# Mutating a nanobody against a Roseovarius DUF6916 protein

A tyrosine on a β-strand, with acidic side chains nearby, marks the site that this nanobody addresses on its target, a DUF6916 domain-containing protein from Roseovarius. Nothing here is measured experimentally: the structures and the effects on binding are all computational predictions.

Target sequence: MKLTAALFEPHVGEDIIVHLDDGTPFPLKLENVNRATGPTAQGPDTDAADCTVFSLGLAGPPQPVIKALTYPMTLPGHDPIHLFISPHAQDDDATYYNIAVT

Starting nanobody: QVQLVESGGGLVQAGGSLRLSCGASGTSYTIDRMGWYRQASGKQRELVASIPSNGATDYADSVKGRFTISRDNAKNTVYLQMNSLKPEDTAVYYCKARYYNFSGVDIYWGQGTQVTVSS

The predicted pose of the binder on its target:
Amino acid sequence: MKLTAALFEPHVGEDIIVHLDDGTPFPLKLENVNRATGPTAQGPDTDAADCTVFSLGLAGPPQPVIKALTYPMTLPGHDPIHLFISPHAQDDDATYYNIAVT
Amino acid sequence: QVQLVESGGGLVQAGGSLRLSCGASGTSYTIDRMGWYRQASGKQRELVASIPSNGATDYADSVKGRFTISRDNAKNTVYLQMNSLKPEDTAVYYCKARYYNFSGVDIYWGQGTQVTVSS
Repeated sequence: MKLTAALFEPHVGEDIIVHLDDGTPFPLKLENVNRATGPTAQGPDTDAADCTVFSLGLAGPPQPVIKALTYPMTLPGHDPIHLFISPHAQDDDATYYNIAVT
Repeated sequence: QVQLVESGGGLVQAGGSLRLSCGASGTSYTIDRMGWYRQASGKQRELVASIPSNGATDYADSVKGRFTISRDNAKNTVYLQMNSLKPEDTAVYYCKARYYNFSGVDIYWGQGTQVTVSS
């Protein structure tokens, strides 16, 4: 299945579960979906349902920091998908991760 | 370059009120999350309140019912209305902004504004 920005956008504010190498579920809050051509490439979401170049911004606890790898991930109501995720930044509140889909 | 400028701090009697403002300049984008943190002398900086561009606000337990965070998305400005102030609220108050771009997240801090609550 081709992943699209529209698949993730309804889930902003919800958890995506990253399944770690040892099977541990690691919840990350999906905080943002960034479309490659800016905030809105073609107007309303219905016209941009086929946007296939985008990134996800996620937040987890400050520790532990999960390493940059491809993990199985569960989005609510969907079969698991495999995505490469990397830590990008950290502050006292969170570690922030990015997933780029190209 | 995004810059955050706080205003509205000062000296106030216990039981009084102050309103803090923080404007973000240097961007045309709506900031994803803005908030207020405070640091009392000799203590770690702590969250006071934060507000996303869309969604639920978040408050420290110690300020619930007394402080109200709000924002004007068009101006990228966040406000903190502080009522029923106590000496324990004395601190430097910092504005924080967070913006997700395509490759990651940018985090910005203001220089801080002093709030002093006298008994």

Numbering runs sequentially along each chain, without an antibody scheme. The target's tyrosine is Tyr96, and the binder's CDR3 loop initially surrounds it with Arg98, Tyr100, Val105 and Ile107. Binder Arg98 also pairs with target Glu31, and binder Lys96 with target Asp91 and Asp93. Each trial mutates the parent sequence, meaning the best design up to that point.

## I31F

I31F, in CDR1, seems to enhance predicted affinity. Neither isoleucine nor phenylalanine keeps a steady contact with the target here, but the neighbours engage: binder Asp32 now rests against target Asn32 and hydrogen-bonds to it, and binder Arg33 forms a salt bridge with target Glu31. Binder Ile107 loses its packing against target Asp91. The ring may act indirectly, by positioning CDR1. Phe31 joins the parent sequence.

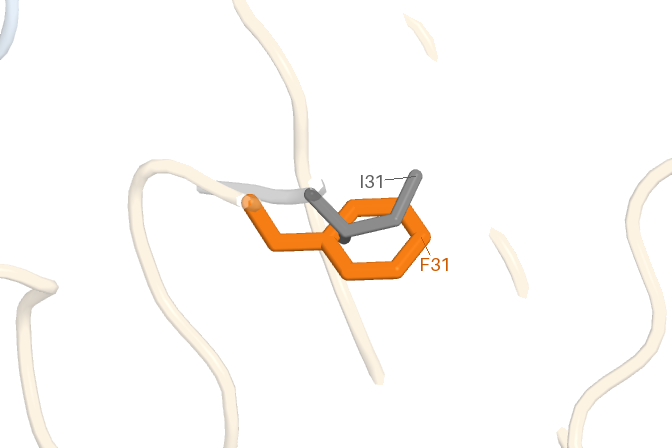
I31F, with the old side chain in gray and the new one in orange; target residues, blue in close-ups, are too distant to appear here. Only one of the repeated predictions is pictured each time, with dashes for its possible hydrogen bonds; the discussion ignores those that don't recur across predictions.

## Y100R

Binding to the target is assessed for the CDR3 variant Y100R, which is predicted to bind far less strongly than the parent sequence. Binder Tyr100 lies against target Glu31, Asn32, Gly57 and Tyr96, hydrogen-bonding to Glu31 and, through its backbone, to Asn34. Arginine forms a salt bridge with target Glu31 and a hydrogen bond to Asn32, but gives up Gly57, Tyr96 and Asn34. The contacts gained with I31F also disappear. A complementary charge is apparently a poor exchange for the broad ring.

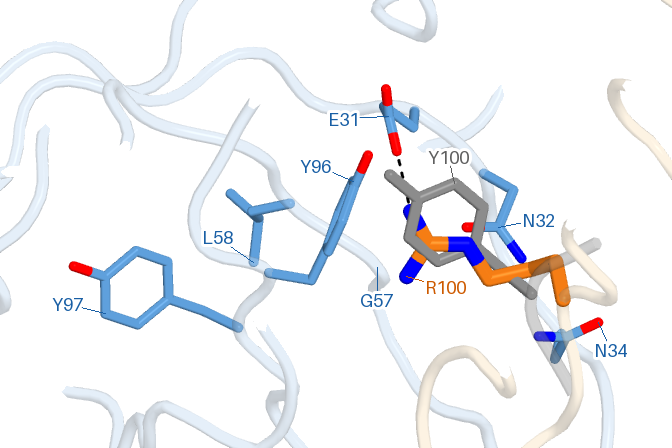
Y100R beside target Glu31, Asn32, Asn34, Gly57 and Tyr96.

## Y100L

Against the target, Y100L performs far worse than the parent sequence in the prediction. The binder cannot be placed reliably, so leucine's contacts are unknown. Leucine lacks tyrosine's flat face and the hydroxyl that can bond to target Glu31, which suggests that hydrophobicity alone is insufficient here.

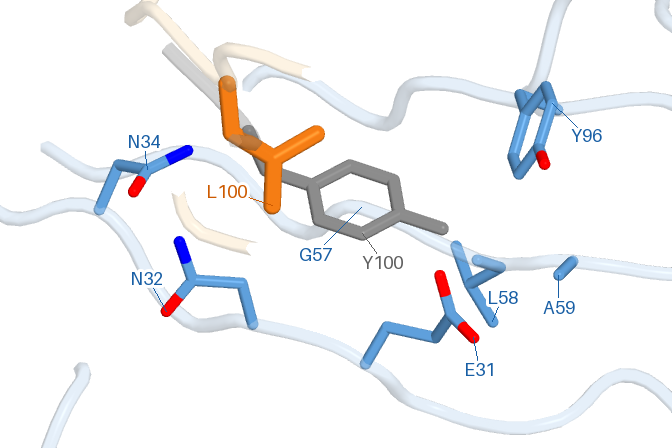
Y100L with target Glu31, Asn32, Gly57 and Tyr96.

## F102V

F102V, further along CDR3, appears to diminish modelled affinity. Binder Phe102 spreads over target Asn34, Ala36, Phe54 and Ser55, while its backbone hydrogen-bonds to target Ser55 and Asn98. Valine preserves the backbone bonds but packs only against Asn34, probably because it is too short to cover the patch.

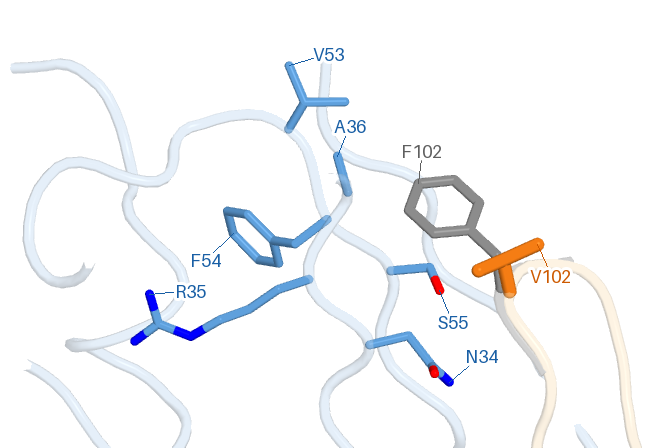
F102V near target Asn34, Ala36, Phe54 and Ser55.

## F102Q

The F102Q variant is expected to bind the target less strongly than the parent sequence. Glutamine keeps the backbone bonds, packs against target Asn34, and adds hydrogen bonds to that residue and to the backbone of target Arg35. These polar gains do not seem to repay the lost ring contacts with target Ala36, Phe54 and Ser55.

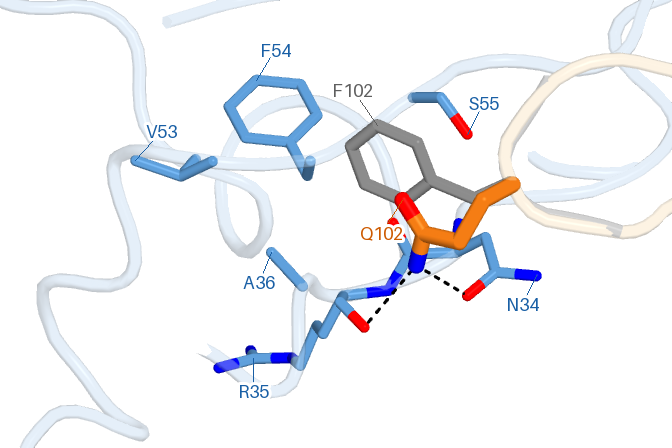
F102Q alongside target Asn34, Arg35, Ala36 and Phe54.

## V105I

In the prediction, the CDR3 variant V105I performs on par with the parent sequence. Isoleucine leans on target Tyr96 just as valine does. The extra carbon seems to fit without finding anything new to touch, and the binder keeps Val105.

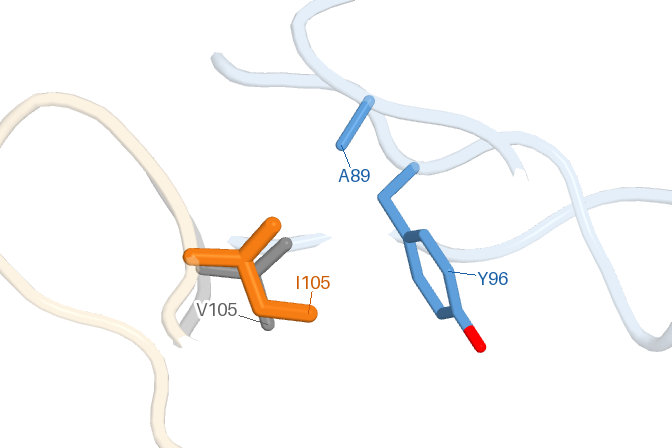
V105I next to target Ala89 and Tyr96.

## V105R

V105R seems to diminish predicted affinity sharply. A compact nonpolar side chain against target Tyr96 becomes a long, charged one, and no dependable binding arrangement emerges. Despite the acidic target residues nearby, arginine may be too large or too costly to shield from water in this spot.

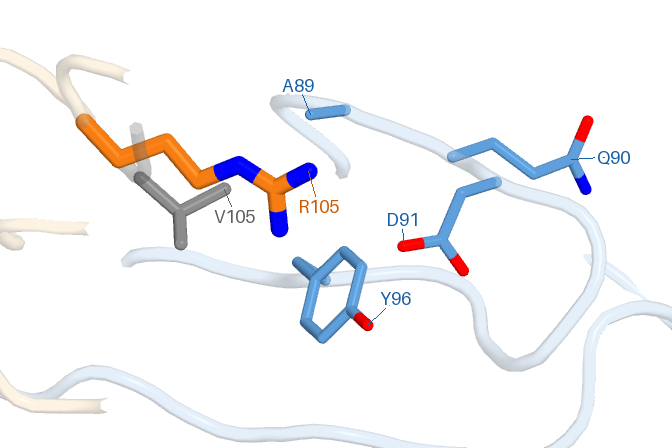
V105R with target Ala89, Gln90, Asp91 and Tyr96.

## Y100D

Assessed for binding, Y100D is computed to hold the target less strongly than the parent sequence. Aspartate trades all of the tyrosine's contacts for a hydrogen bond to target Asn98, and the binder shifts. Binder Asp32 moves its hydrogen bond from target Asn32 to Asn34. Binder Arg33 exchanges its salt bridge with target Glu31 for packing and a bond to that residue's backbone, and binder Tyr37 loses its hydrogen bond to target Asp93. The rearrangement may cushion the loss of the ring without making up for it.

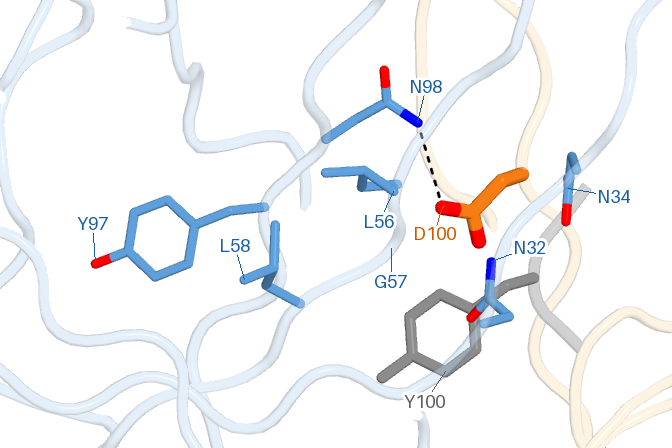
Y100D among target Asn32, Asn34, Gly57 and Asn98.

## V105T

Against the target, V105T is predicted to perform worse than the parent sequence. Threonine still touches target Tyr96, and binder Ile107 regains target Asp91, but binder Asp32 and Arg33 lose their links to target Asn32 and Glu31. Because threonine nearly matches valine in shape, a plausible cause is its hydroxyl taking the place of a methyl group in a nonpolar contact.

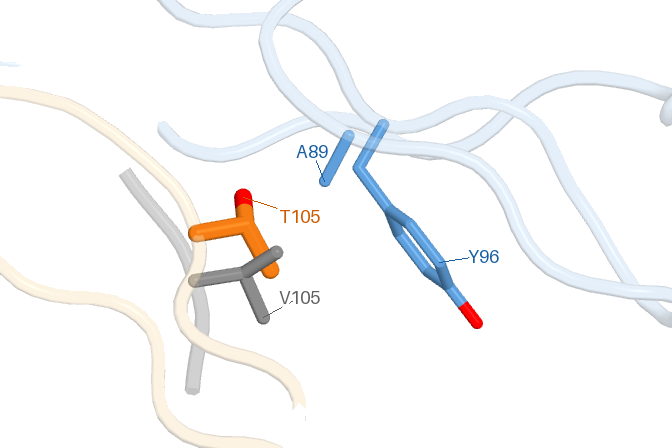
V105T beside target Ala89 and Tyr96.

## V105Q

V105Q appears to reduce computed affinity greatly. The modelled complex is too uncertain to show what replaces valine's contact with target Tyr96. Glutamine is neutral, so charge cannot be the whole problem at this position; polarity is what it shares with arginine and threonine.

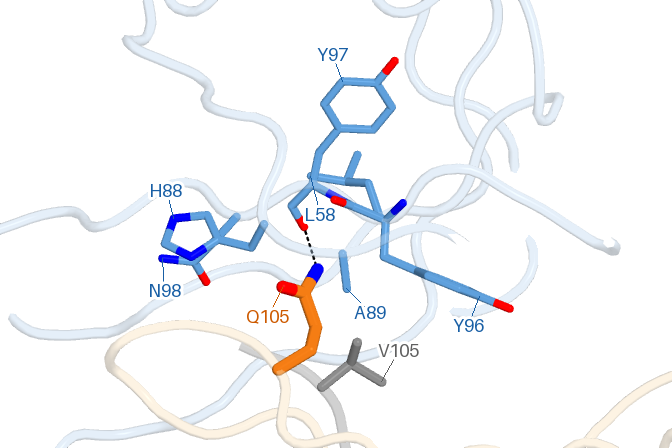
V105Q near target His88, Ala89, Tyr96 and Asn98.

## Y100E

The Y100E variant is predicted to bind much less strongly than the parent sequence. It yields no trustworthy placement from which to read contacts. Glutamate removes the ring and puts a negative charge where tyrosine bonds to target Glu31, so repulsion may add to the cost of lost packing.

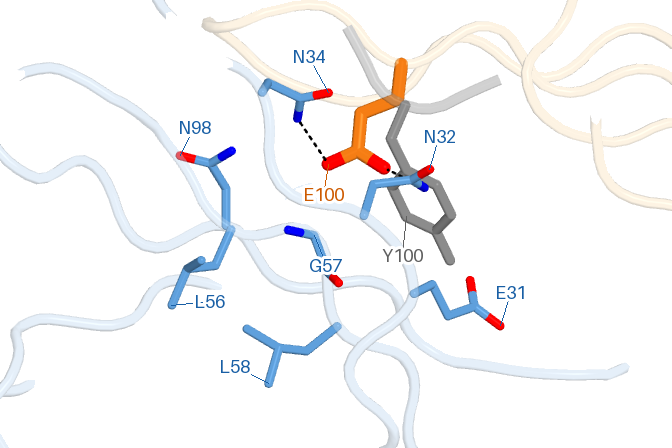
Y100E with target Glu31, Asn32, Asn34 and Gly57.

## S103L

The CDR3 variant S103L performs about as well as the parent sequence in the modelling. Serine and leucine alike only graze target His88 and Asn98, so the larger hydrophobic group presumably has little surface to bury. The binder retains Ser103.

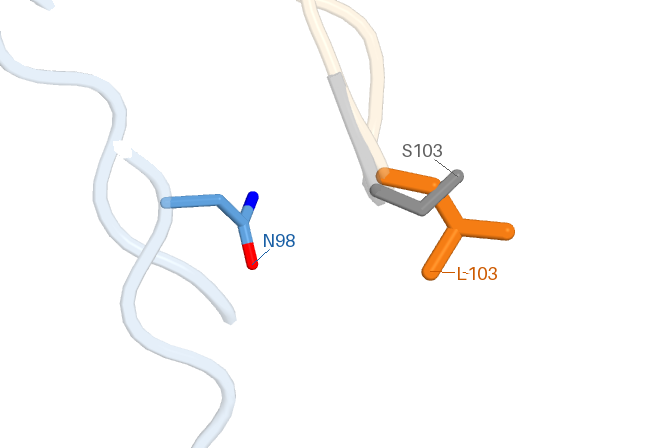
S103L next to target Asn98.

## K96Y

K96Y, at the base of CDR3, seems to lower predicted affinity by a large margin. Binder Lys96 forms salt bridges with target Asp91 and Asp93 and a hydrogen bond to target Tyr96. The new tyrosine packs against target Asp91 and hydrogen-bonds to it and to target Tyr96, but cannot pair charges. Binder Arg45 gains a salt bridge with target Asp92, while binder Arg33 loses its bridge to target Glu31 and binder Asp32 its packing against target Asn32. The acidic patch probably needs a positive charge here, beyond hydrogen bonds.

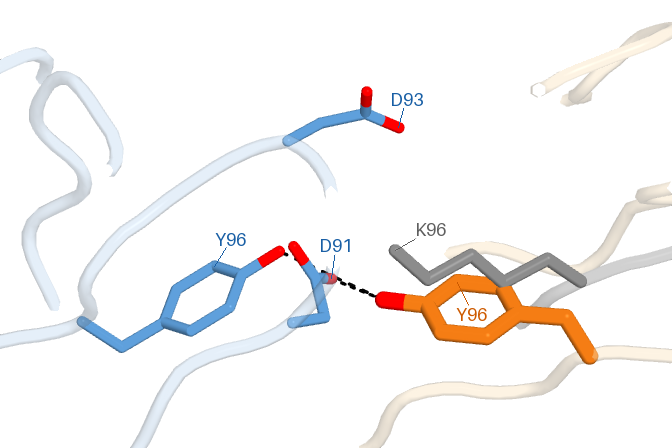
The binder's K96Y mutation with target Asp91, Asp93 and Tyr96.

## F102D

When its binding is computed, F102D holds the target less strongly than the parent sequence. Aspartate retains the backbone bonds to target Ser55 and Asn98 but none of the ring's packing, and binder Tyr100 loses its backbone bond to target Asn34. Valine, glutamine and aspartate all preserve position 102's backbone bonds and still fall short, which points to a contribution from the ring itself.

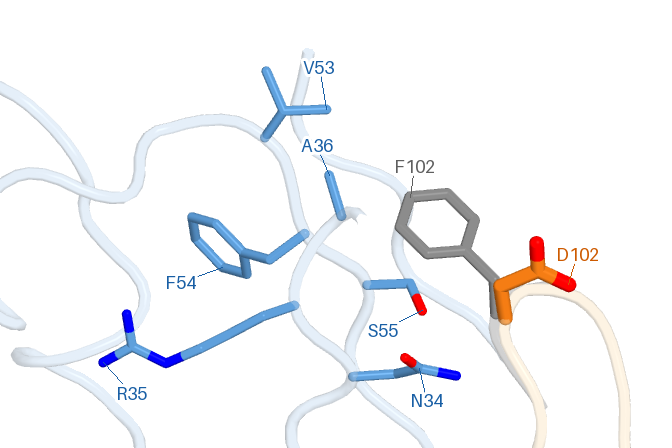
F102D beside target Asn34, Ala36, Phe54 and Ser55.

## P52L

Against the target, the CDR2 variant P52L is predicted to perform better than the parent sequence. Proline makes no lasting contact, whereas leucine reaches target Val12 and Glu31. Binder Asn54 gains a hydrogen bond to the backbone of target Val12, binder Arg33 packs against target Glu31, and binder Arg45 pairs with target Asp92, although binder Tyr37 loses its hydrogen bond to target Asp93. Leucine's reach, perhaps helped by a freer backbone, seems to draw CDR2 into the interface. Leu52 joins Phe31 in the parent sequence.

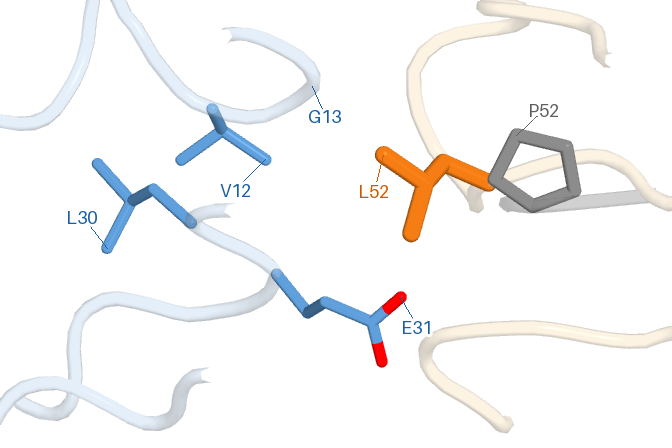
P52L with target Val12, Gly13, Leu30 and Glu31.

## Y100N

Y100N appears to diminish modelled affinity severely relative to the updated parent sequence. The binder's position is too uncertain to assign contacts. Asparagine can form hydrogen bonds, but its small amide is unlikely to span target Glu31, Asn32, Gly57 and Tyr96 as tyrosine does.

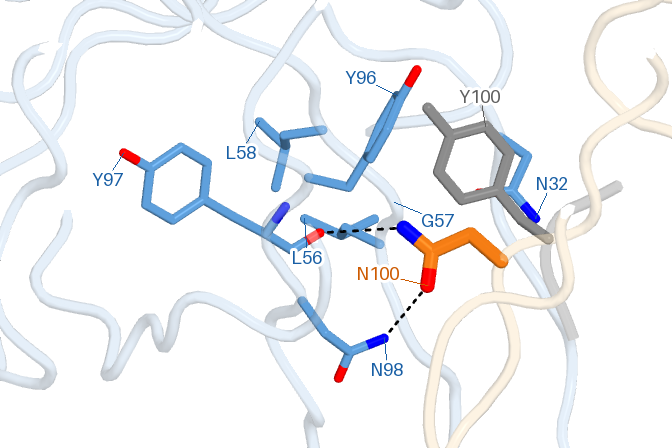
Y100N near target Asn32, Gly57, Tyr96 and Asn98.

## R98V

The CDR3 variant R98V is predicted to bind more strongly than the parent sequence. Binder Arg98 forms a salt bridge with target Glu31 and both hydrogen-bonds to and rests on target Tyr96. Valine keeps only the packing. However, binder Arg33 now reaches target Asp93 and Tyr96 while still pairing with Glu31, and binder Tyr37 recovers its hydrogen bond to target Asp93. Binder Arg33, Leu52 and Val105 lose packing against target Glu31, Val12 and His88, respectively. The smaller residue may relieve crowding between the binder's arginines, letting Arg33 serve the acidic surface more fully. Val98 is carried forward.

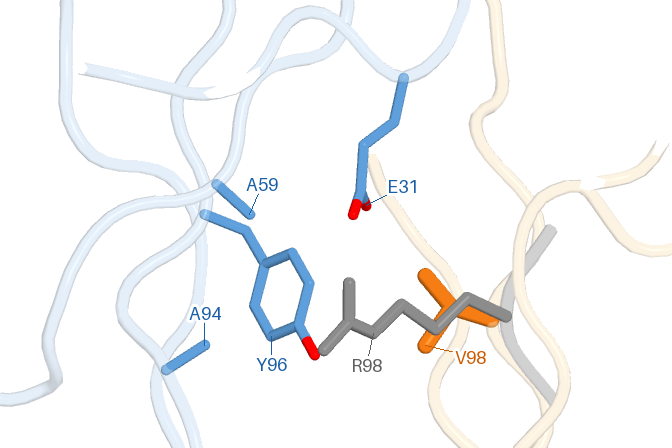
R98V among target Glu31, Ala59, Ala94 and Tyr96.

## I31F+P52L+R98V

The best design overall is I31F+P52L+R98V, which is predicted to bind far better than the starting nanobody and has a confidently modelled interface.

Final sequence: QVQLVESGGGLVQAGGSLRLSCGASGTSYTFDRMGWYRQASGKQRELVASILSNGATDYADSVKGRFTISRDNAKNTVYLQMNSLKPEDTAVYYCKAVYYNFSGVDIYWGQGTQVTVSS

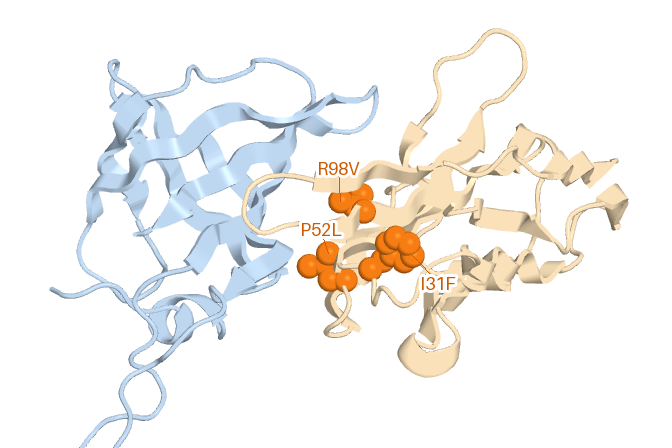
The whole final complex, with the target in pale blue, the binder in pale orange and the I31F+P52L+R98V side chains as orange spheres.

## What this target wants from a binder

The predictions favor aromatic side chains at binder positions 100 and 102. Tyr100 combines broad packing with a hydrogen bond to target Glu31, and Phe102 covers the patch around target Ala36 and Phe54. Every replacement tried at either position fares worse, though none is another aromatic. Against target Tyr96, compact nonpolar residues are favored: valine at binder position 98, and valine or isoleucine at 105.

The target's acidic residues are best met in the models by well-placed positive charges, with binder Lys96 facing target Asp91 and Asp93, and binder Arg33 facing target Glu31 and Asp93. As R98V shows, a salt bridge can be expendable when another residue serves the same partner. At the binder's edges, the predictions favor Leu52 for added packing and Phe31 for an apparently indirect effect, while leucine at 103 adds nothing. They argue against removing either CDR3 ring at 100 or 102, placing a polar or charged group at 105, or trading the charge of Lys96 for a tyrosine.